# Reading the Interface of a GrpE Minibinder

How can a small, soluble protein cover an oily patch bordered by polar side chains? The site on the target, protein GrpE, poses this problem: its helices display leucine, isoleucine, valine and aromatic rings alongside glutamine and acidic residues. All structures and outcomes here are computed predictions, untested by experiment.

Target sequence: MEKKPTPATDLEAAAPVHGEPVQGEPAAAEGPSAEEQMKKLEEEKKALFDQLLRRQADFENFRKRMEREQQEARQNAGAALVTALLPVLDAFERALAHPGADEEYRKGIELIYKQLYDALVREGLKPVTALGQTFDPFLHHAVERVETSDHNDQEVLAELQRGYTFRERLLRPALVRVAVAPAAPGAGAPRPGEEED

Starting binder: SDDDDDDAIEREPGSPKYTAARLLAQMLEEVADHDDDEDIDEVLEALARFGPSGERFVRQVARRYPRLARRYERAKRRVAR

Structure prediction before any mutation:
Amino acid sequence: MEKKPTPATDLEAAAPVHGEPVQGEPAAAEGPSAEEQMKKLEEEKKALFDQLLRRQADFENFRKRMEREQQEARQNAGAALVTALLPVLDAFERALAHPGADEEYRKGIELIYKQLYDALVREGLKPVTALGQTFDPFLHHAVERVETSDHNDQEVLAELQRGYTFRERLLRPALVRVAVAPAAPGAGAPRPGEEED
Amino acid sequence: SDDDDDDAIEREPGSPKYTAARLLAQMLEEVADHDDDEDIDEVLEALARFGPSGERFVRQVARRYPRLARRYERAKRRVAR
């Protein structure tokens, strides 16, 4: 900092303000006029309103983003919950497919299974269609391949584990057995003479 | 202060989470009545993933099938890992 008296002594102290009061009329012309001050305030007011509007828009965009993220989090939690239930569905489907001697037990389980399954379907669970379909690597996982001429190439012959989607999201593919067309004749003839007559 | 929405959801009959937990508890009763140990563990692990909602229903079933209480504590530890 320079010498404290030099630049600041510029008259700030020497201003006998009373000399200025006689200058009320033109002296104000050196500073902003009342009209210039009003225009400046109006511009500042408009700038503040514009800033407020931008902040309001930013808040609305943030709020919408938070709502979307929260909804996505709820949907992801729902998918995780449904995925945790799939082994239970598999176990009871297996039990129902191979009923024991106790018909009342099987009937009780079947009723509860149906209620649970229907509730999950209402929430968006859908089974993957597999048996009899053409193999689809986006929905099916082939764990067995069987060479055969009795079916179309890549036809799903059996469903070994049911696949599911939940609200258009694949939770797991169906595990399937697929048909593979036999090798061409003359490459070992897996079908000797069957087609030749 | 503020009401906990999680507590409200857990006690609200008709919510999907509450309904699923109730149905799993009904399954638990059926499999416990027939001593199907493998299915018991599957259902208990599913209920453990439901947190307090599942625990409430397991405690109700455990009044009739006391051995489920210890199995449920094991299931909670498996799910937490």

The binder meets GrpE mainly through its second and third helices. Each design mutates the incumbent, the best binder so far, and is compared with it. The starting binder is the first incumbent.

## Design 1

Which way does binding move with Leu23Met/Val31Trp?

It is predicted to deteriorate sharply. In the incumbent's second helix, Leu23 rests against the target's Gln115 and Leu116, and Val31 against its Phe92. The variant cannot be placed reliably on GrpE. Tryptophan may crowd the interface, but its effect cannot be separated from methionine's. Neither is kept.

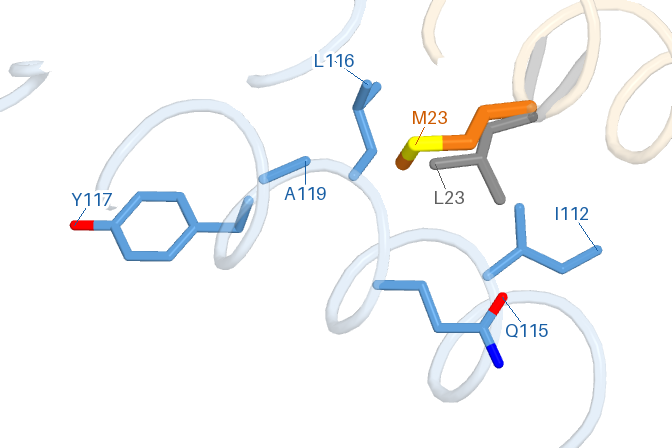
Leu23Met overlaid on the earlier pose, with the old side chain gray, the new one orange, and target residues Ile112, Gln115, Leu116, Tyr117 and Ala119 blue. The close-ups each come from a single predicted structure, whose polar contacts are dashed; only those that persist from model to model count as bonds in the text.

## Design 2

After Leu23Val/Ala46Ser, does the binder hold GrpE more or less avidly?

Far less avidly, the prediction says, so the incumbent stays. Valine may fall short of the target's Gln115 and Leu116. In the binder's third helix, serine adds a hydroxyl where Ala46 grazes the target's nonpolar Leu85 and Val88. Either could be costly, and no dependable pose emerges to distinguish them.

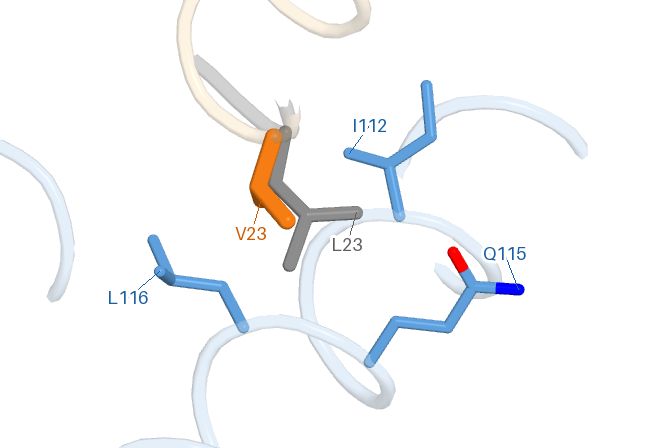
Leu23Val overlaid on the earlier pose, beside target residues Ile112, Gln115 and Leu116.

## Design 3

Should you expect Val31Lys/Ala46Phe to boost binding?

No, a decline is predicted, and both mutations are dropped. Lysine brings a charge to the position facing the target's Phe92, while phenylalanine puts a ring where only a methyl group sat. Charge burial and crowding are plausible causes, though the variant's placement is uncertain.

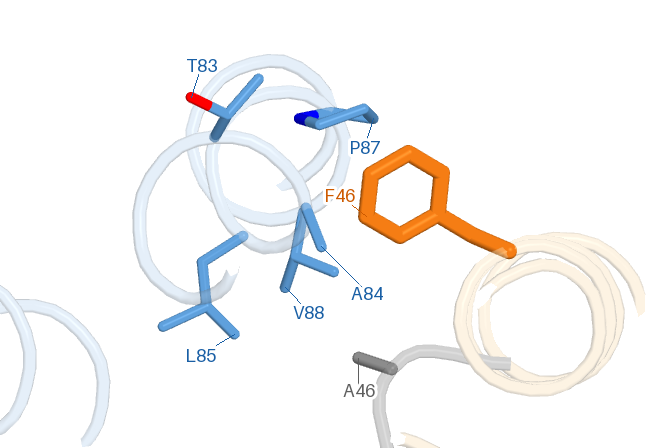
Ala46Phe overlaid on the earlier pose, near target residues Ala84, Leu85, Pro87 and Val88.

## Design 4

In which direction does Leu23Trp/Glu30Phe shift binding?

Predicted binding weakens, leaving the incumbent in place. Large rings replace the binder's Leu23, which meets the target's Gln115 and Leu116, and its second-helix Glu30, which meets the target's Ile109. One or both may be too bulky, but there is no trustworthy pose to show it.

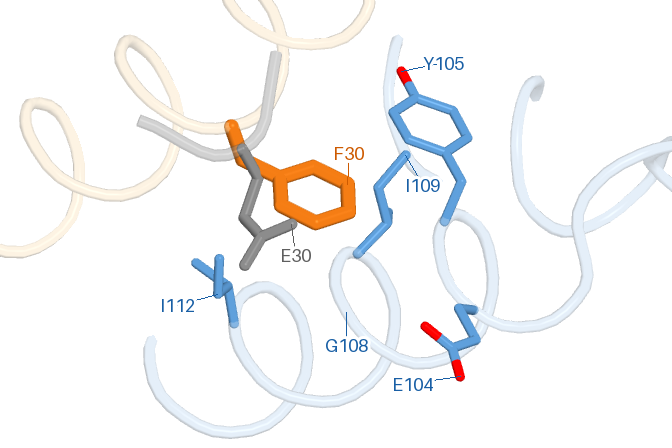
Glu30Phe with target residues Glu104, Tyr105, Gly108, Ile109 and Ile112.

## Design 5

Does Glu42Val make the binder grip more or less tightly?

Much more tightly, according to the prediction. Glu42, in the binder's third helix, only brushes the target's Pro87 and Val88, whereas valine nestles against both. The likely benefit is a compact hydrocarbon covering nonpolar surface that a carboxylate suits poorly. The gain comes even though binder Asp39 loses contact with target Phe92 in this model. This design becomes the incumbent.

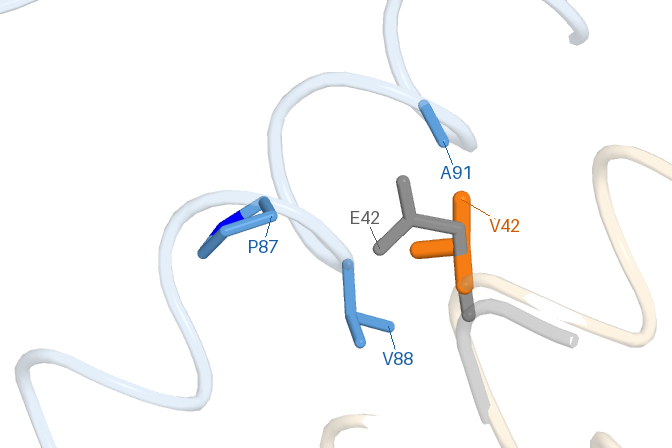
Glu42Val with target residues Pro87, Val88 and Ala91.

## Design 6

Is Glu30Leu/Phe50Met likely to strengthen binding?

Yes, a gain is predicted, and both mutations carry forward. Leu30 retains glutamate's contact with the target's Ile109 and also reaches its Tyr105 and Gly108. In the third helix, Met50 keeps phenylalanine's contact with target Leu81 but gives up Leu85. The binder's Met27 and Val43 also part from the target's Tyr113 and Phe92, respectively. Leucine's broader nonpolar coverage may outweigh these losses, but neither mutation is tested alone.

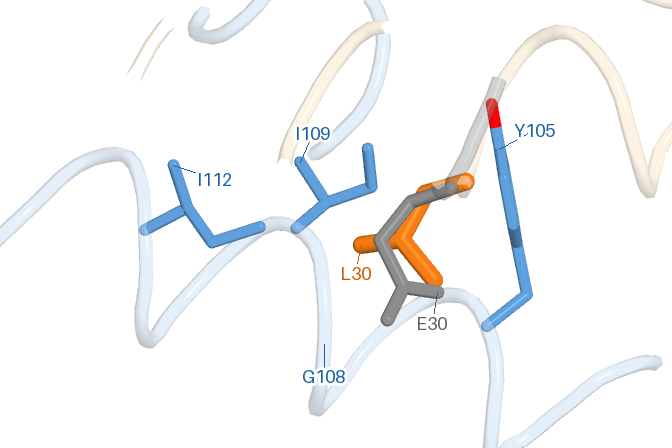
Glu30Leu with target residues Tyr105, Gly108, Ile109 and Ile112.

## Design 7

What change in binding, if any, follows Ala20Leu/Met50Phe?

Predicted binding improves, making this the incumbent. Ala20, in the second helix, scarcely reaches the target's Leu85 and Leu116, while leucine settles against Leu85 and Leu120. The restored Phe50 again spans target Leu81 and Leu85, and the binder's Met27 and Val43 recover their contacts with Tyr113 and Phe92. Together the mutations appear to enclose Leu85 more fully, though their shares of the gain are unknown.

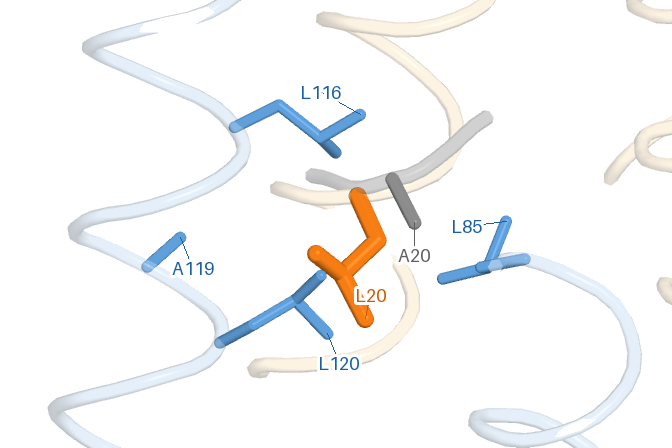
Ala20Leu with target residues Leu85, Leu116, Ala119 and Leu120.

## Design 8

After Leu30Val, is binding more or less avid?

Apparently neither; the prediction is about the same, and Leu30 stays. Valine still meets the target's Tyr105 and Ile109 but misses Gly108. Meanwhile, binder Val31 gains contact with Tyr105, and binder Asp39 forms a hydrogen bond to it, perhaps compensating for the shorter side chain.

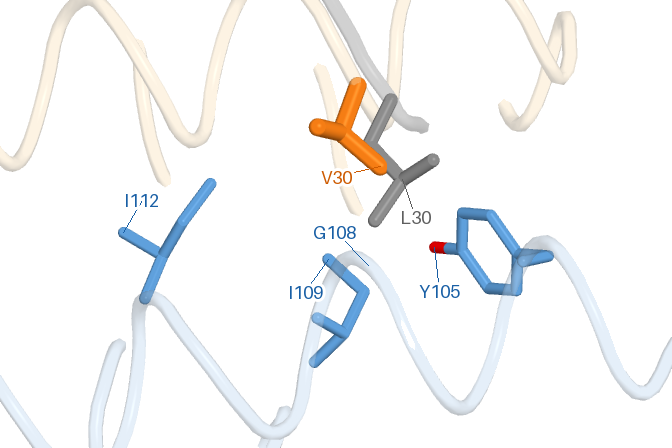
Leu30Val with target residues Tyr105, Gly108, Ile109 and Ile112.

## Design 9

Would you expect a boost from Val31Asn/Phe50Arg?

No, expect a steep decline, with the incumbent retained. Val31 covers the target's Phe92, and Phe50 its Leu81 and Leu85. An amide and a charged group are probably poor replacements, since both are costly to strip of water. The variant has no reliable pose, and the loss cannot be assigned to either alone.

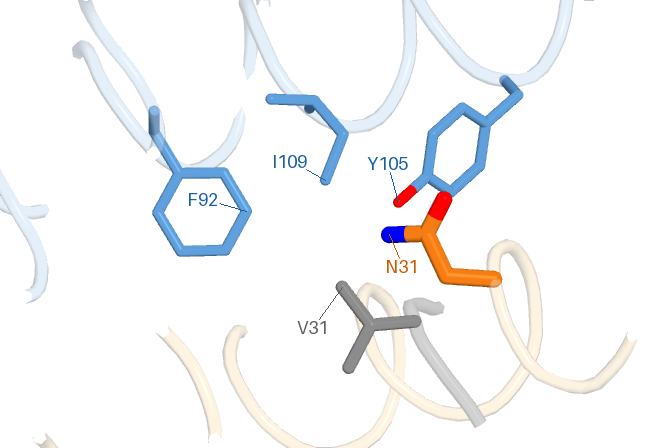
Val31Asn overlaid on the earlier pose, beside target residues Phe92, Tyr105 and Ile109.

## Design 10

Does Val31Ile move binding up or down?

No clear change is predicted. Isoleucine preserves the contact with target Phe92 and, being a carbon larger, also reaches Tyr105. Binder His34 gains a hydrogen bond to Asp102 in a target loop. These added contacts bring no evident advantage, so Val31 remains.

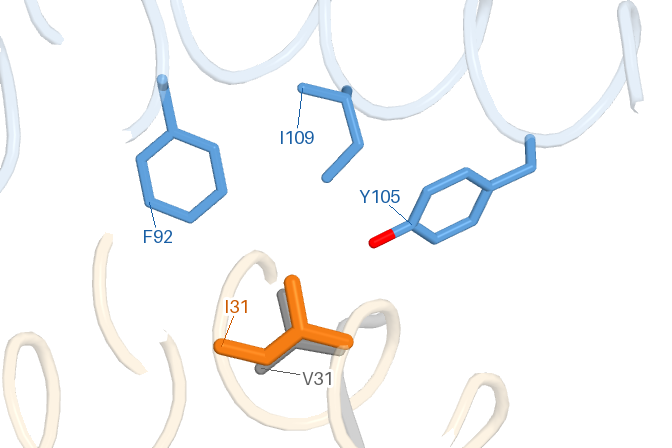
Val31Ile with target residues Phe92, Tyr105 and Ile109.

## Design 11

With Ala21Gln/Val31Leu, is the hold on GrpE firmer or looser?

The modelled hold looks unchanged, and neither mutation is adopted. Position 21, in the second helix, makes no lasting target contact as alanine or glutamine. Leu31 meets target Phe92 as valine does, and Asp36, in a binder loop, gains a hydrogen bond to target Tyr105. Position 31 seems to accept several medium-sized aliphatic residues.

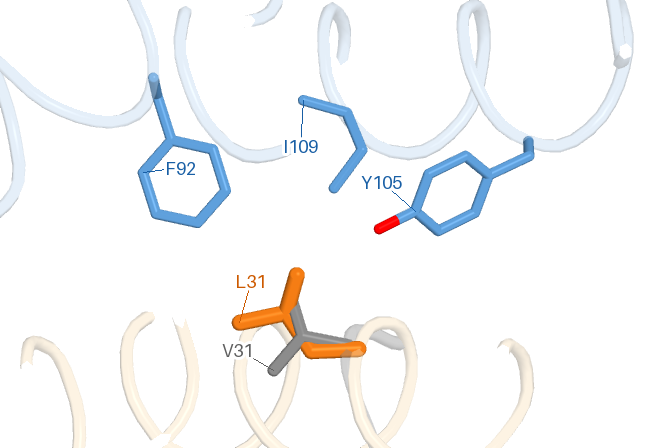
Val31Leu with target residues Phe92, Tyr105 and Ile109.

## Design 12

Should Lys17Tyr enhance binding?

No, expect essentially no change. Lys17, early in the second helix, already leans on the target's Leu81, presumably through its hydrocarbon stem. Tyrosine keeps that contact and adds target Gly78, which may offer too little surface to matter. The incumbent keeps its lysine.

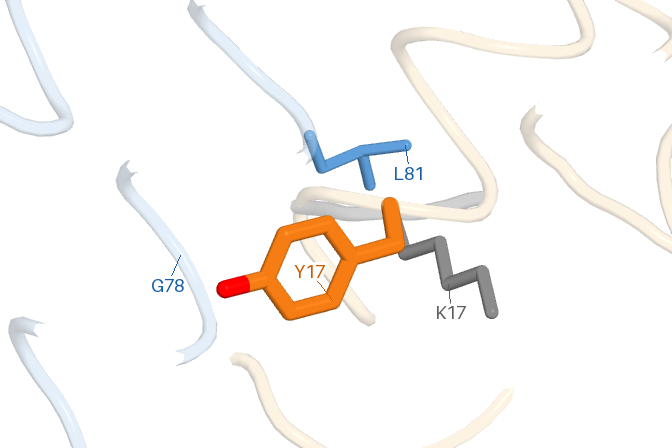
Lys17Tyr with target residues Gly78 and Leu81.

## Design 13

For Met27Val, which way does binding go?

It falls steeply in the prediction, so Met27 stays. From the middle of the second helix, methionine reaches the target's Val88, Phe92, Ile112, Tyr113 and Leu116. Valine retains only Phe92 and Ile112, and the binder's Val31 and Val43 both lose touch with Phe92. A long, flexible side chain apparently fills space between the target's helices that a short, branched one leaves empty.

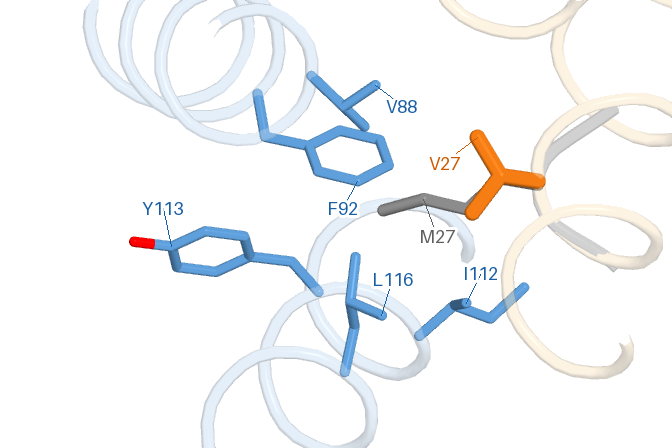
Met27Val with target residues Val88, Phe92, Ile112, Tyr113 and Leu116.

## Design 14

Does the binder engage GrpE more or less avidly after Leu20His/Ala46Lys?

Far less avidly, by the computed result, and the pair is discarded. Histidine puts a polar ring where Leu20 meets the target's Leu85 and Leu120. Lysine adds length and charge where Ala46 skims the target's Ala84, Leu85 and Val88. Both seem mismatched to these nonpolar surroundings, although no credible pose confirms this.

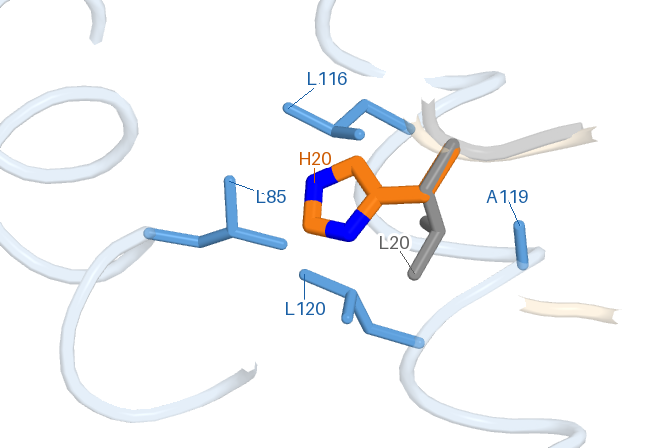
Leu20His overlaid on the earlier pose, among target residues Leu85, Leu116, Ala119 and Leu120.

## Design 15

Can Thr19Ile be expected to improve binding?

No, predicted binding stays about level, and Thr19 is retained. Neither side chain at this second-helix position touches GrpE consistently. Extra hydrophobicity presumably helps little when there is no target surface to bury it against.

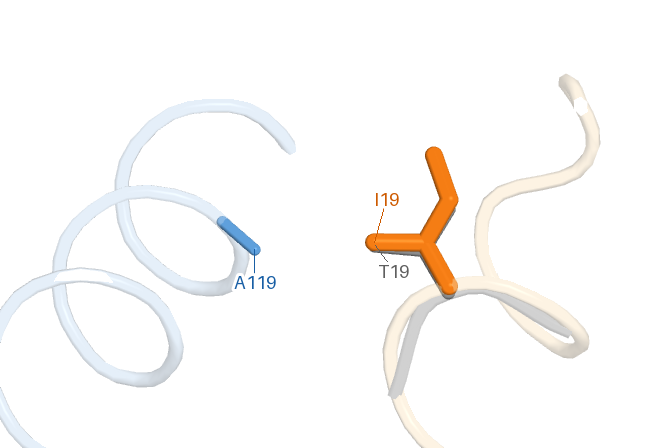
Thr19Ile with target residue Ala119.

## Design 16

How does binding respond to Leu23Ile?

It shows no clear predicted shift. Isoleucine lies against the target's Gln115 and Leu116 as leucine does, although binder Met27 loses its contact with target Tyr113. Matching leucine's size and nonpolar character seems sufficient despite the different branching. The incumbent stands.

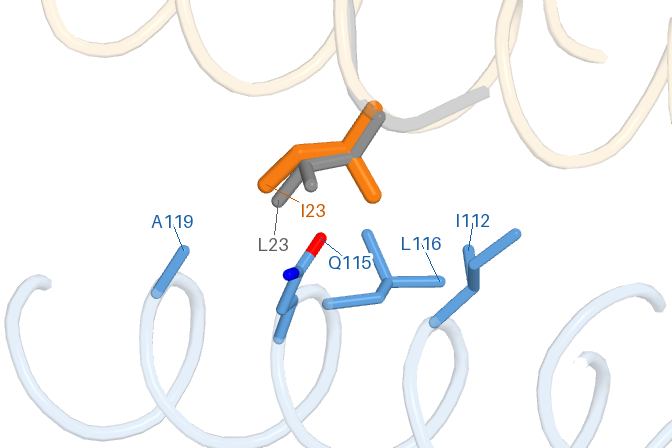
Leu23Ile with target residues Ile112, Gln115, Leu116 and Ala119.

## Design 17

After Lys17Trp/Ala46Tyr, is binding stronger or weaker?

It is predicted to be much weaker, so neither mutation is kept. Trp17 extends beyond the target's Leu81 to Gly78, Val82 and Phe166, and Tyr46 replaces alanine's light touch with packing against target Leu81 and Leu85.

The binder also shifts. Its Val31 reaches target Tyr105, and its Asp39 meets target Ala91 and forms a salt bridge with Arg94. However, binder Leu24 leaves target Val88, and binder Met27 leaves Tyr113 and Leu116. The added bulk may lever the binder away from central contacts worth more than the new ones.

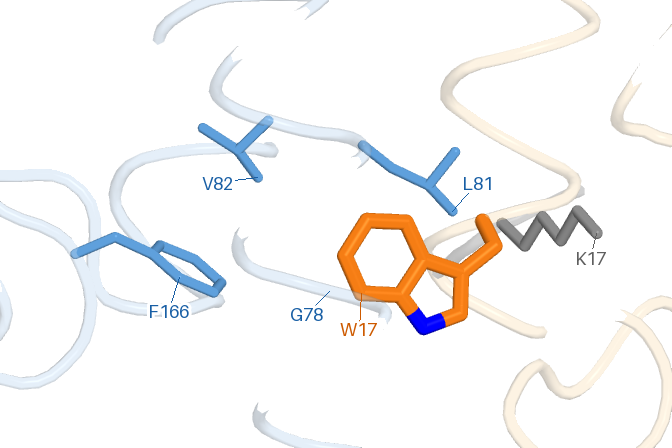
Lys17Trp with target residues Gly78, Leu81, Val82 and Phe166.

## What GrpE asks of a binder

The best binder overall is Design 7, which differs from the start by Ala20Leu/Glu30Leu/Glu42Val. It is predicted to bind far better than the start, with a confidently modelled interface.

Final sequence: SDDDDDDAIEREPGSPKYTLARLLAQMLELVADHDDDEDIDVVLEALARFGPSGERFVRQVARRYPRLARRYERAKRRVAR

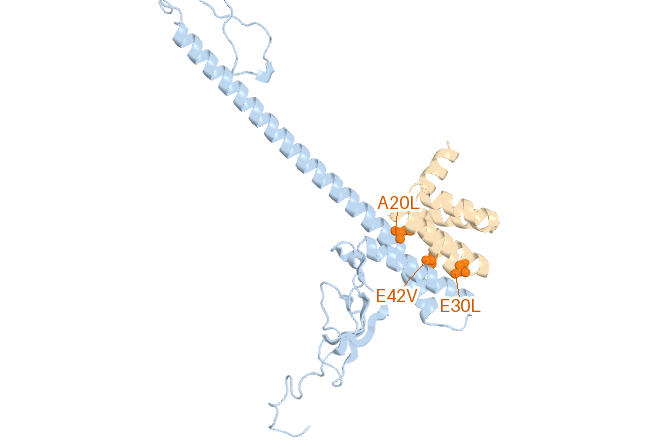
The final complex, with GrpE pale blue, the binder pale orange, and the side chains changed by Ala20Leu/Glu30Leu/Glu42Val as orange spheres.

The predictions favor a continuous nonpolar face across two binder helices. At its center, position 27 needs reach, which methionine supplies and valine lacks. Valine at 42, against the target's Pro87 and Val88, gives the only gain traced to a single mutation. Leucines at 20 and 30 and phenylalanine at 50 extend the face over the target's Leu81, Leu85, Tyr105, Ile109 and Leu120, though their support comes from paired mutations.

Moderate aliphatic side chains suit the positions around the center: leucine or isoleucine at 23, leucine or valine at 30, and valine, isoleucine or leucine at 31. Alanine is the safest choice at 46, since every design replacing it fares worse, albeit always alongside another mutation.

On the same paired evidence, the predictions disfavor polar or charged residues at 20, 31, 46 and 50, and large rings at 23, 30, 31 and 46. Above all, they favor covering nearby nonpolar surface while leaving the packing around binder Met27 intact.